User: The target is a DUF4176 domain-containing protein from Eubacteriales.

Target sequence: MKLYPIGTIVHLKGIAHPIMIIGFYQVYEEKVYEYVGVPYPTGIVSTNSMMAFRPPLIEALLAKGYEDENAKKLDRAMDRIVSGISAMHKKEAV

Starting minibinder: MKELSEEEEKKLSEEIEKEAKKAAKELKKVIKEKLKEGDEDEALIYALKLLYEFVDEYEKKGFGGANYLIFRIIEKLEELLEE

Backbone model:
Amino acid sequence: MKLYPIGTIVHLKGIAHPIMIIGFYQVYEEKVYEYVGVPYPTGIVSTNSMMAFRPPLIEALLAKGYEDENAKKLDRAMDRIVSGISAMHKKEAV
Amino acid sequence: MKELSEEEEKKLSEEIEKEAKKAAKELKKVIKEKLKEGDEDEALIYALKLLYEFVDEYEKKGFGGANYLIFRIIEKLEELLEE
Repeated sequence: MKLYPIGTIVHLKGIAHPIMIIGFYQVYEEKVYEYVGVPYPTGIVSTNSMMAFRPPLIEALLAKGYEDENAKKLDRAMDRIVSGISAMHKKEAV
Repeated sequence: MKELSEEEEKKLSEEIEKEAKKAAKELKKVIKEKLKEGDEDEALIYALKLLYEFVDEYEKKGFGGANYLIFRIIEKLEELLEE
């Protein structure tokens, strides 16, 4: 899966304010969430400002964050780790 | 200490590389073990939990550069999983 870079601002389904992506791959309640975000434009106001969410919750892209070779490298590395786990699983099944 | 000498920066970088290599090997091991016992989601969950534990322990030692350590661990793990 291709990740939007940090700093990307989106609308999420059912959330009145925009969300700015600030992180990736958070484990919460035994589930993996691809994104961590904060309200835009206020940011972190309290310890409860952060929200973990998955790509299908995104309904609109408002602004794409800064994307350079470092951002692309991180996205590729995470994608390969996820794919590598799947490849290891298929070997074990045989 | 607010500033690091050139020698202190080199030693910090070497410590980060050592810790990153160790952590990546342990992450691969946990992934492999969890795949035998469970599924891909569970393997990823336990790998992420262990990653954060490594970073927490590193920070307790008082070394700087935890965000760089995370990046190095991820890169080394990617390399190990491609083998």

Reply: Every structure and outcome here comes from a model's prediction of the interface, with nothing measured in a lab.

User: The binder's L48, in helix 2, rests against the target's Y25, V27 and V32. What does L48->K do?

Reply: It gives a poorer predicted binder, and the model can no longer place it on the target with confidence. Those aromatic and aliphatic side chains suit leucine, whereas lysine probably brings a charge that is costly to shield from water. The parent sequence stays as it is.

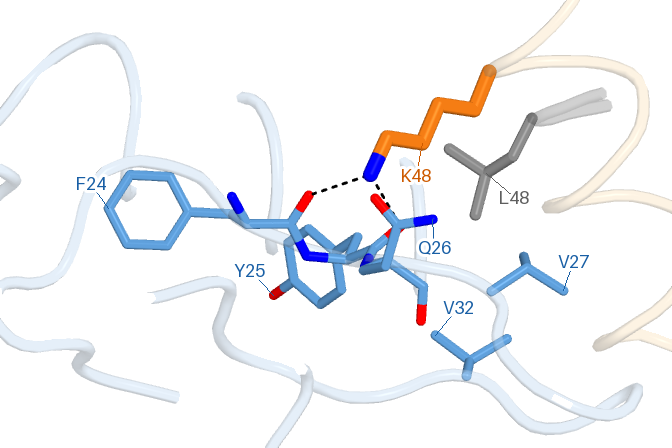
L48->K near the target's F24, Y25, Q26, V27 and V32, with the old side chain gray, the new one orange and target residues blue. Here and below, any dashes link polar atoms that lie close in one sampled model; some don't hold up in repeat predictions, and the text doesn't count them.

User: In binder helix 1, I31 touches the target's I85. How does I31->L fare?

Reply: Predicted binding is poorer, and the pose becomes uncertain. Leucine has the same size and hydrophobic character but branches farther from the backbone, so the fit against I85 may depend on isoleucine's shape. I31 stays.

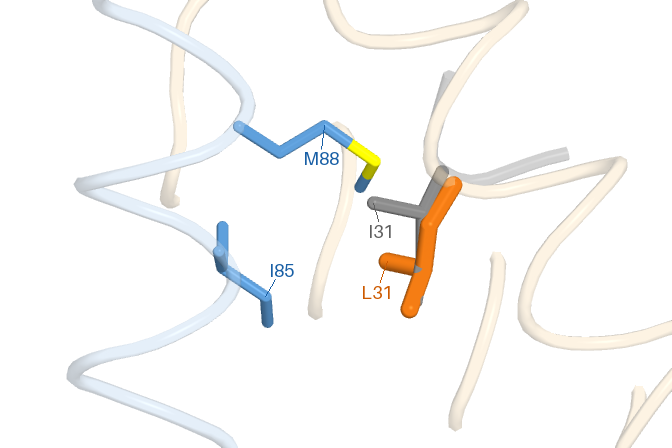
I31->L with the target's I85 and M88.

User: E82, at the end of binder helix 3, only grazes the target's R80. What about E82->R?

Reply: This design is about level with the parent sequence and is not adopted. The arginine puts a positive charge near R80, yet reversing the charge has little effect, suggesting that the glutamate contributes little.

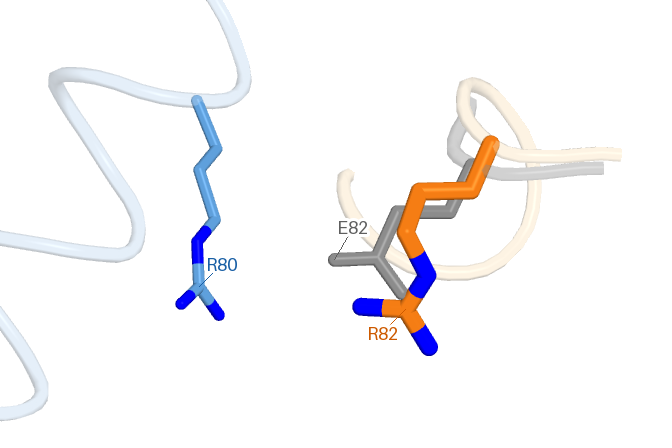
E82->R beside the target's R80.

User: The binder's terminal E83 brushes the target's K91. What happens with E83->D?

Reply: Predicted binding is essentially unchanged, so E83 remains. Aspartate keeps the negative charge and the same faint contact, and its shorter reach probably matters little at a chain end.

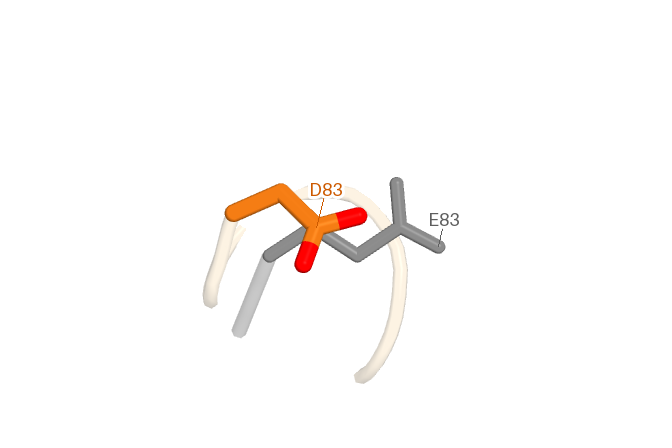
E83->D, with no target residue near enough to be drawn.

User: G64 sits in a binder loop and has no consistent contact with the target. And G64->E?

Reply: The two are comparable predicted binders, and glycine stays. The glutamate finds no lasting partner either. Elsewhere, the salt bridge from the binder's E75 to the target's K73 disappears, hinting that this pair is dispensable.

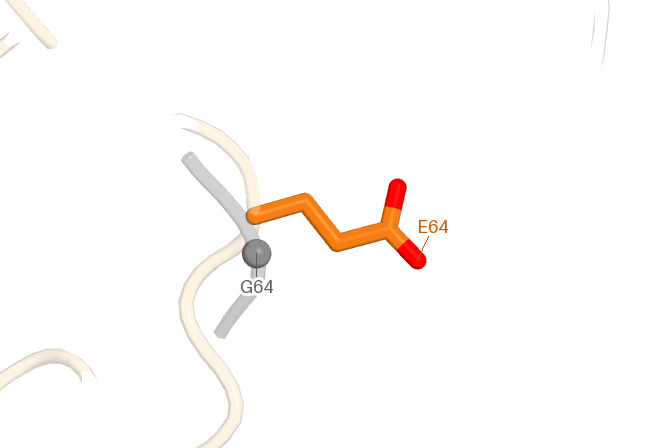
G64->E, with no target residue within drawing range.

User: Back at the binder's E82, with its light touch on the target's R80, what comes of E82->N?

Reply: This is a better predicted binder, and it becomes the parent sequence. Asparagine hydrogen bonds to the backbone of R80, while the binder's E78 gains contact with the target's I81 and the E75 salt bridge is lost. A short, neutral amide seems to suit this backbone site better than a long, charged side chain.

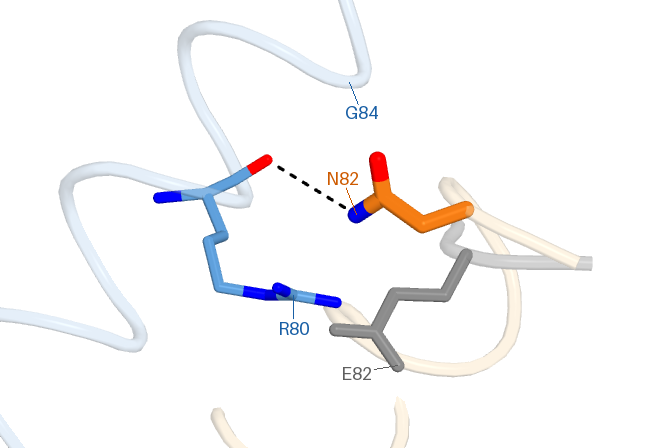
E82->N with the target's R80 and G84.

User: I45, in binder helix 2, leans on the target's E30. Does I45->V matter?

Reply: It makes no real difference to predicted binding, and I45 is retained. Valine only skims the target's V27, E30, K31 and V32. The extra carbon of isoleucine apparently adds little here.

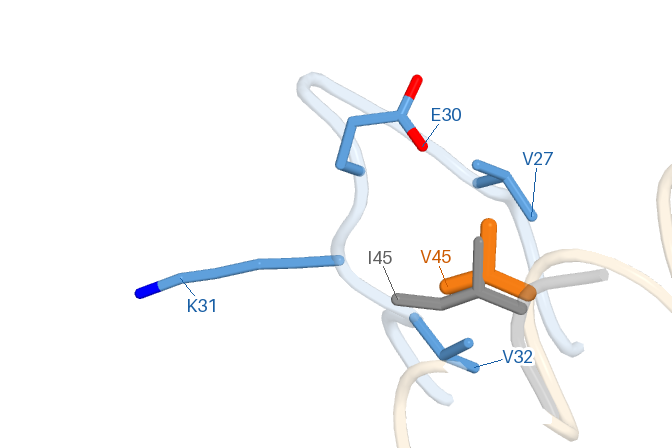
I45->V with the target's V27, E30, K31 and V32.

User: L35, in binder helix 1, lies against I85, M88 and H89 on a target helix. What is the effect of L35->K?

Reply: The design is a far poorer predicted binder, with no reliable placement on the target. As at position 48, a charged side chain replaces leucine on a largely nonpolar patch, which probably spoils the packing. L35 is kept.

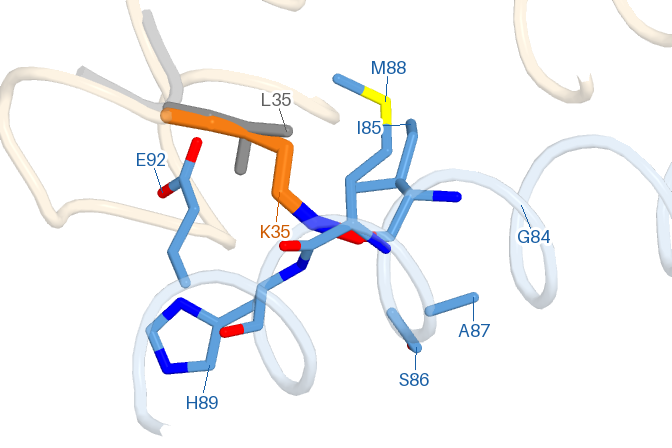
L35->K with the target's G84, I85, S86, A87, M88, H89 and E92.

User: What if the binder's I31, which meets the target's I85, gets the mutation I31->A?

Reply: Predicted binding is much poorer, and the model cannot settle on a pose. Alanine likely leaves a gap beside I85 or loosens the binder's own helix packing. Together with the leucine result, this suggests that both bulk and shape count, so isoleucine stays.

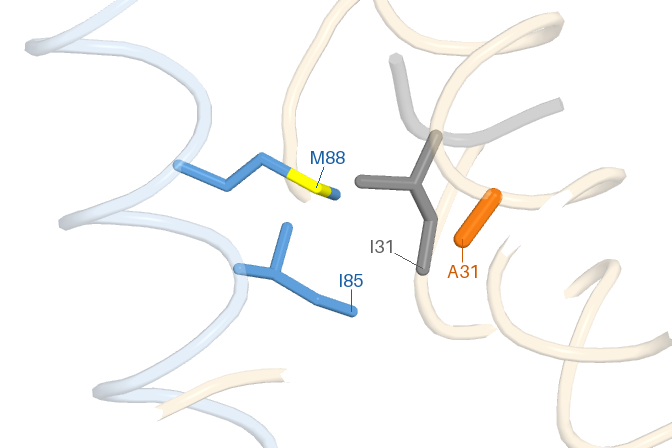
I31->A beside the target's I85 and M88.

User: D41, in binder helix 2, makes no persistent contact with the target. How does D41->E turn out?

Reply: A better predicted binder results, and E41 joins N82 in the parent sequence. Glutamate hydrogen bonds to the backbone of the target's V32 and forms a salt bridge with its R54. The charge is the same, so the likely benefit is the extra methylene, which brings those partners within reach.

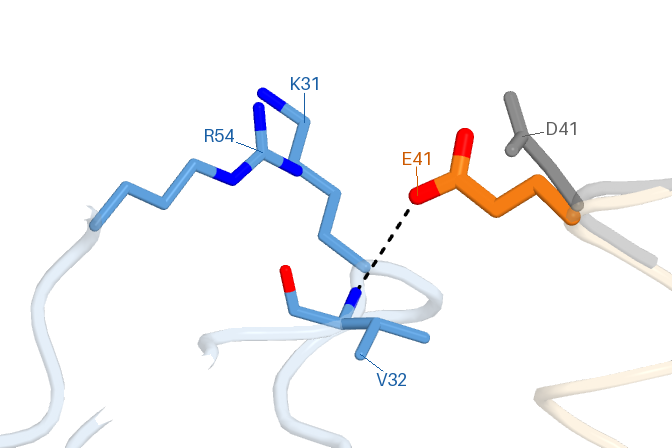
D41->E with the target's K31, V32 and R54.

User: The binder's N82 now hydrogen bonds to the backbone of the target's R80. What does N82->K do?

Reply: It makes a poorer predicted binder, so asparagine remains. Lysine gives up the hydrogen bond and sets a positive charge near R80. Contacts from the binder's K32 to the target's M88 and from E78 to A77 also go, while E75 touches K73. Since arginine was no worse than glutamate here, the lost hydrogen bond is a likelier cause than repulsion.

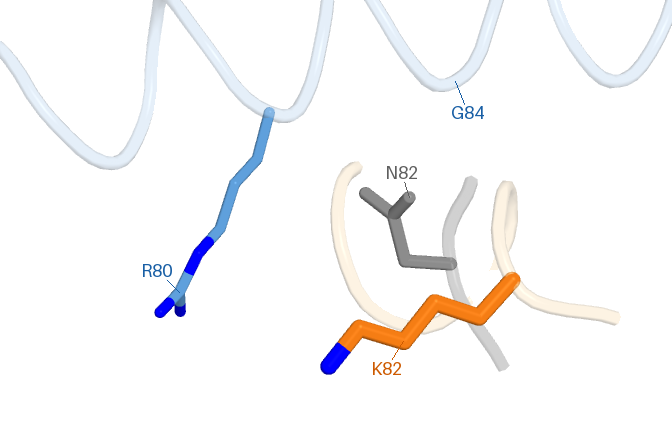
N82->K with the target's R80 and G84.

User: E78, in binder helix 3, presses against the target's A77, R80 and I81. What about E78->A?

Reply: This one is a far better predicted binder, and A78 enters the parent sequence. Alanine touches only A77, so the contacts alone do not explain the gain. Possibly a small, helix-favoring residue lets the helices sit together without crowding a carboxylate against nonpolar A77 and I81.

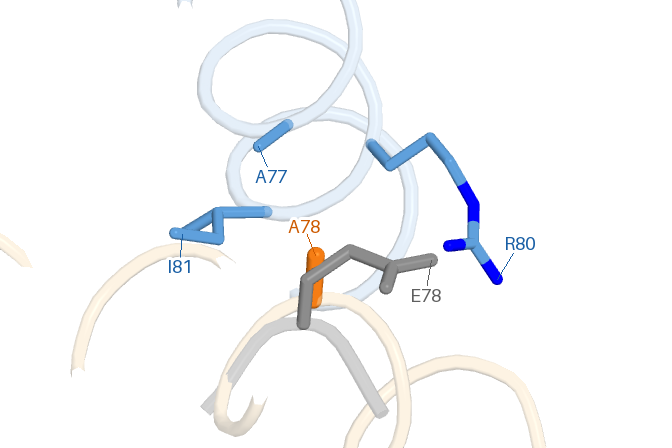
E78->A with the target's A77, R80 and I81.

User: In the same binder helix, F71 contacts the target's N70, K73 and L74. How does F71->L compare?

Reply: It comes out as a poorer predicted binder, and F71 stays. Leucine reaches the same residues, and the binder's I74 even gains contact with the target's M78. The partners do not account for the drop, though the broad aromatic ring may cover this surface more fully.

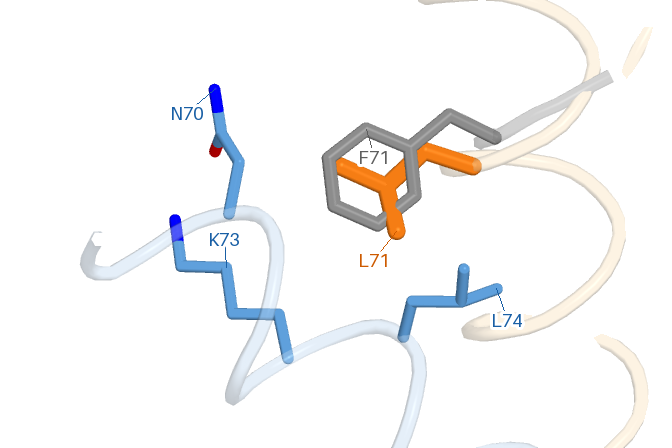
F71->L with the target's N70, K73 and L74.

User: In the current parent sequence, Y52 of helix 2 only just reaches the target's Y25. What follows from Y52->H?

Reply: Predicted binding hardly moves, and tyrosine is retained. Histidine has no regular contact with the target, but there was probably little to lose from so light a touch.

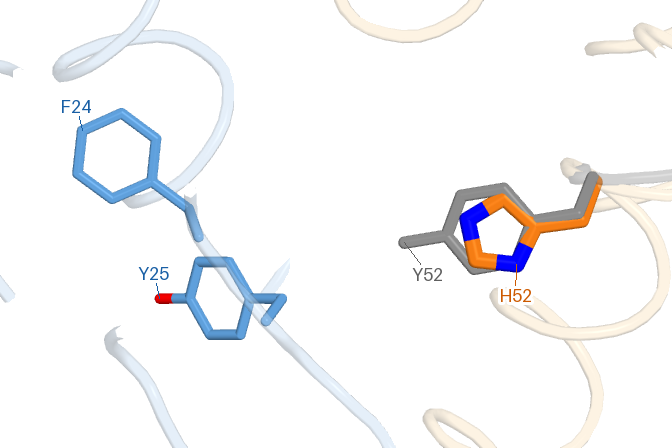
Y52->H with the target's F24 and Y25.

User: L44, in binder helix 2, bridges the target's V32 and I85. What happens with L44->P?

Reply: The result is a much poorer predicted binder, so L44 stays. Proline keeps I85 but loses V32, and the binder's E40 loses its contacts with I85 and S86, including the hydrogen bond to S86. New contacts from the binder's K49, Y52 and I74 do not compensate. Proline lacks the backbone NH a helix needs, so it probably distorts this stretch as well as removing hydrophobic bulk.

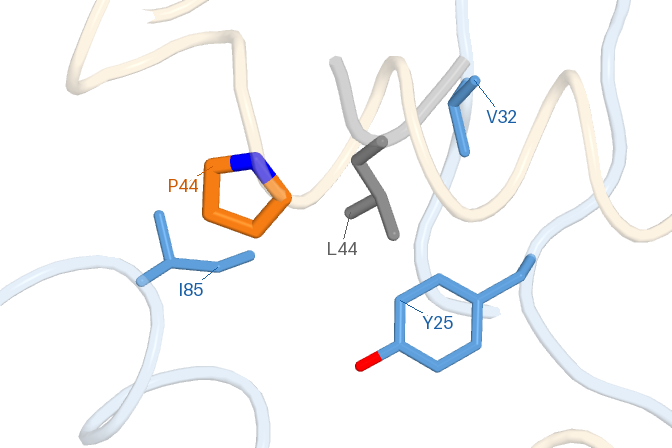
L44->P with the target's Y25, V32 and I85.

User: I70, in binder helix 3, has no stable contact with the target. What does I70->Y bring?

Reply: It yields a better predicted binder and is carried into the parent sequence. Tyrosine lightly touches the target's F24, L74 and M78, and the binder's Y52 gains a hydrogen bond to the F24 backbone. Meanwhile, the binder's I45 and I74 lose contact with the target's V32 and L74, respectively. The longer ring may reach a hydrophobic patch that isoleucine misses, although such light contacts leave the reason uncertain.

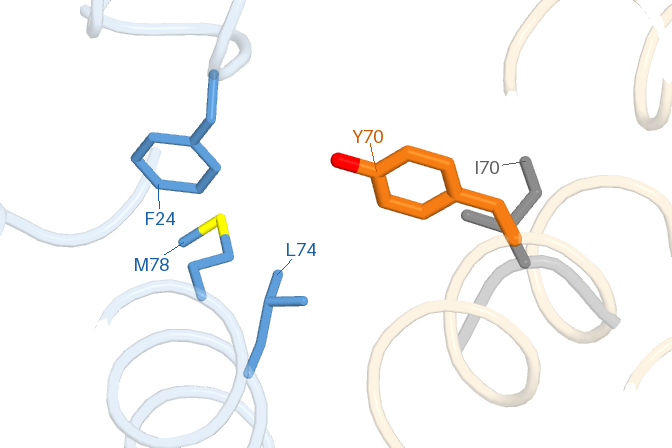
I70->Y with the target's F24, L74 and M78.

User: Returning to the binder's L35, against the target's I85, M88 and H89, how does L35->F do?

Reply: It is a far poorer predicted binder, and leucine stays. Phenylalanine keeps M88 and H89 and reaches E92, but loses I85. The binder's E40 also loses its contact with I85 and its hydrogen bond to H89, and K28 leaves M88, though I74 gains the target's L74 and M78. The ring probably shifts the packing. Taken with the lysine result, this suggests that the site needs a nonpolar residue of about leucine's size.

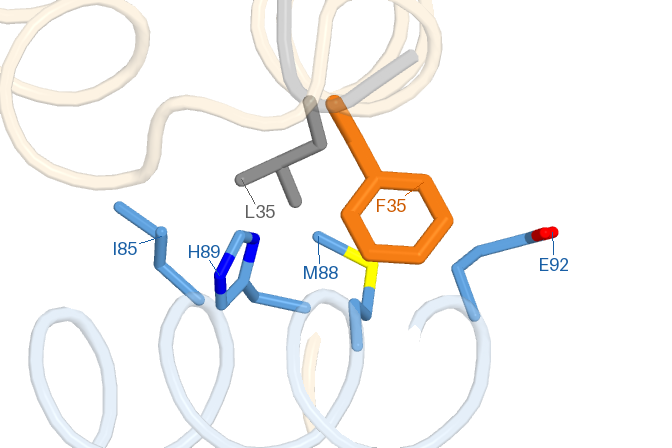
L35->F with the target's I85, M88, H89 and E92.

User: Which design is best overall?

Reply: The one carrying D41->E, I70->Y, E78->A and E82->N. It is a far better predicted binder than the start, and its interface is modelled with confidence.

Final sequence: MKELSEEEEKKLSEEIEKEAKKAAKELKKVIKEKLKEGDEEEALIYALKLLYEFVDEYEKKGFGGANYLYFRIIEKLAELLNE

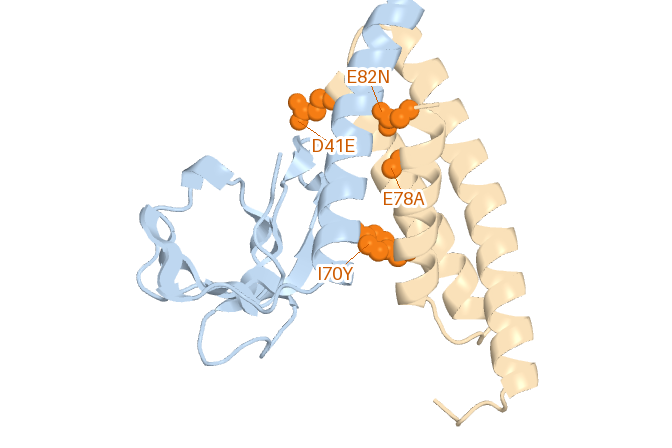
The final complex, with the target pale blue, the binder pale orange and side chains that differ from the start as orange spheres.

User: What does this target want from a binder?

Reply: The predictions favor closely fitted aliphatic side chains around the target's I85 and its Y25, V27 and V32 patch, supplied by the binder's I31, L35, L44 and L48. Along binder helix 3, they favor aromatic residues at 70 and 71 and a small alanine at 78, facing the target's A77. The binder's I74, L77 and L81 cover the target's I81, though they are untested.

Around that core, the predictions favor polar groups of suitable length: E41 for the target's V32 backbone and N82 for its R80 backbone. The binder's E40 also hydrogen bonds to the target's S86 and H89, but is never varied. Binder positions 45, 52, 64 and 83 tolerate the substitutions tried.

The changes to avoid, by these predictions, are lysine at 35, 48 or 82, proline at 44, a bulky ring at 35, leucine in place of the ring at 71, and a smaller or differently branched side chain at 31.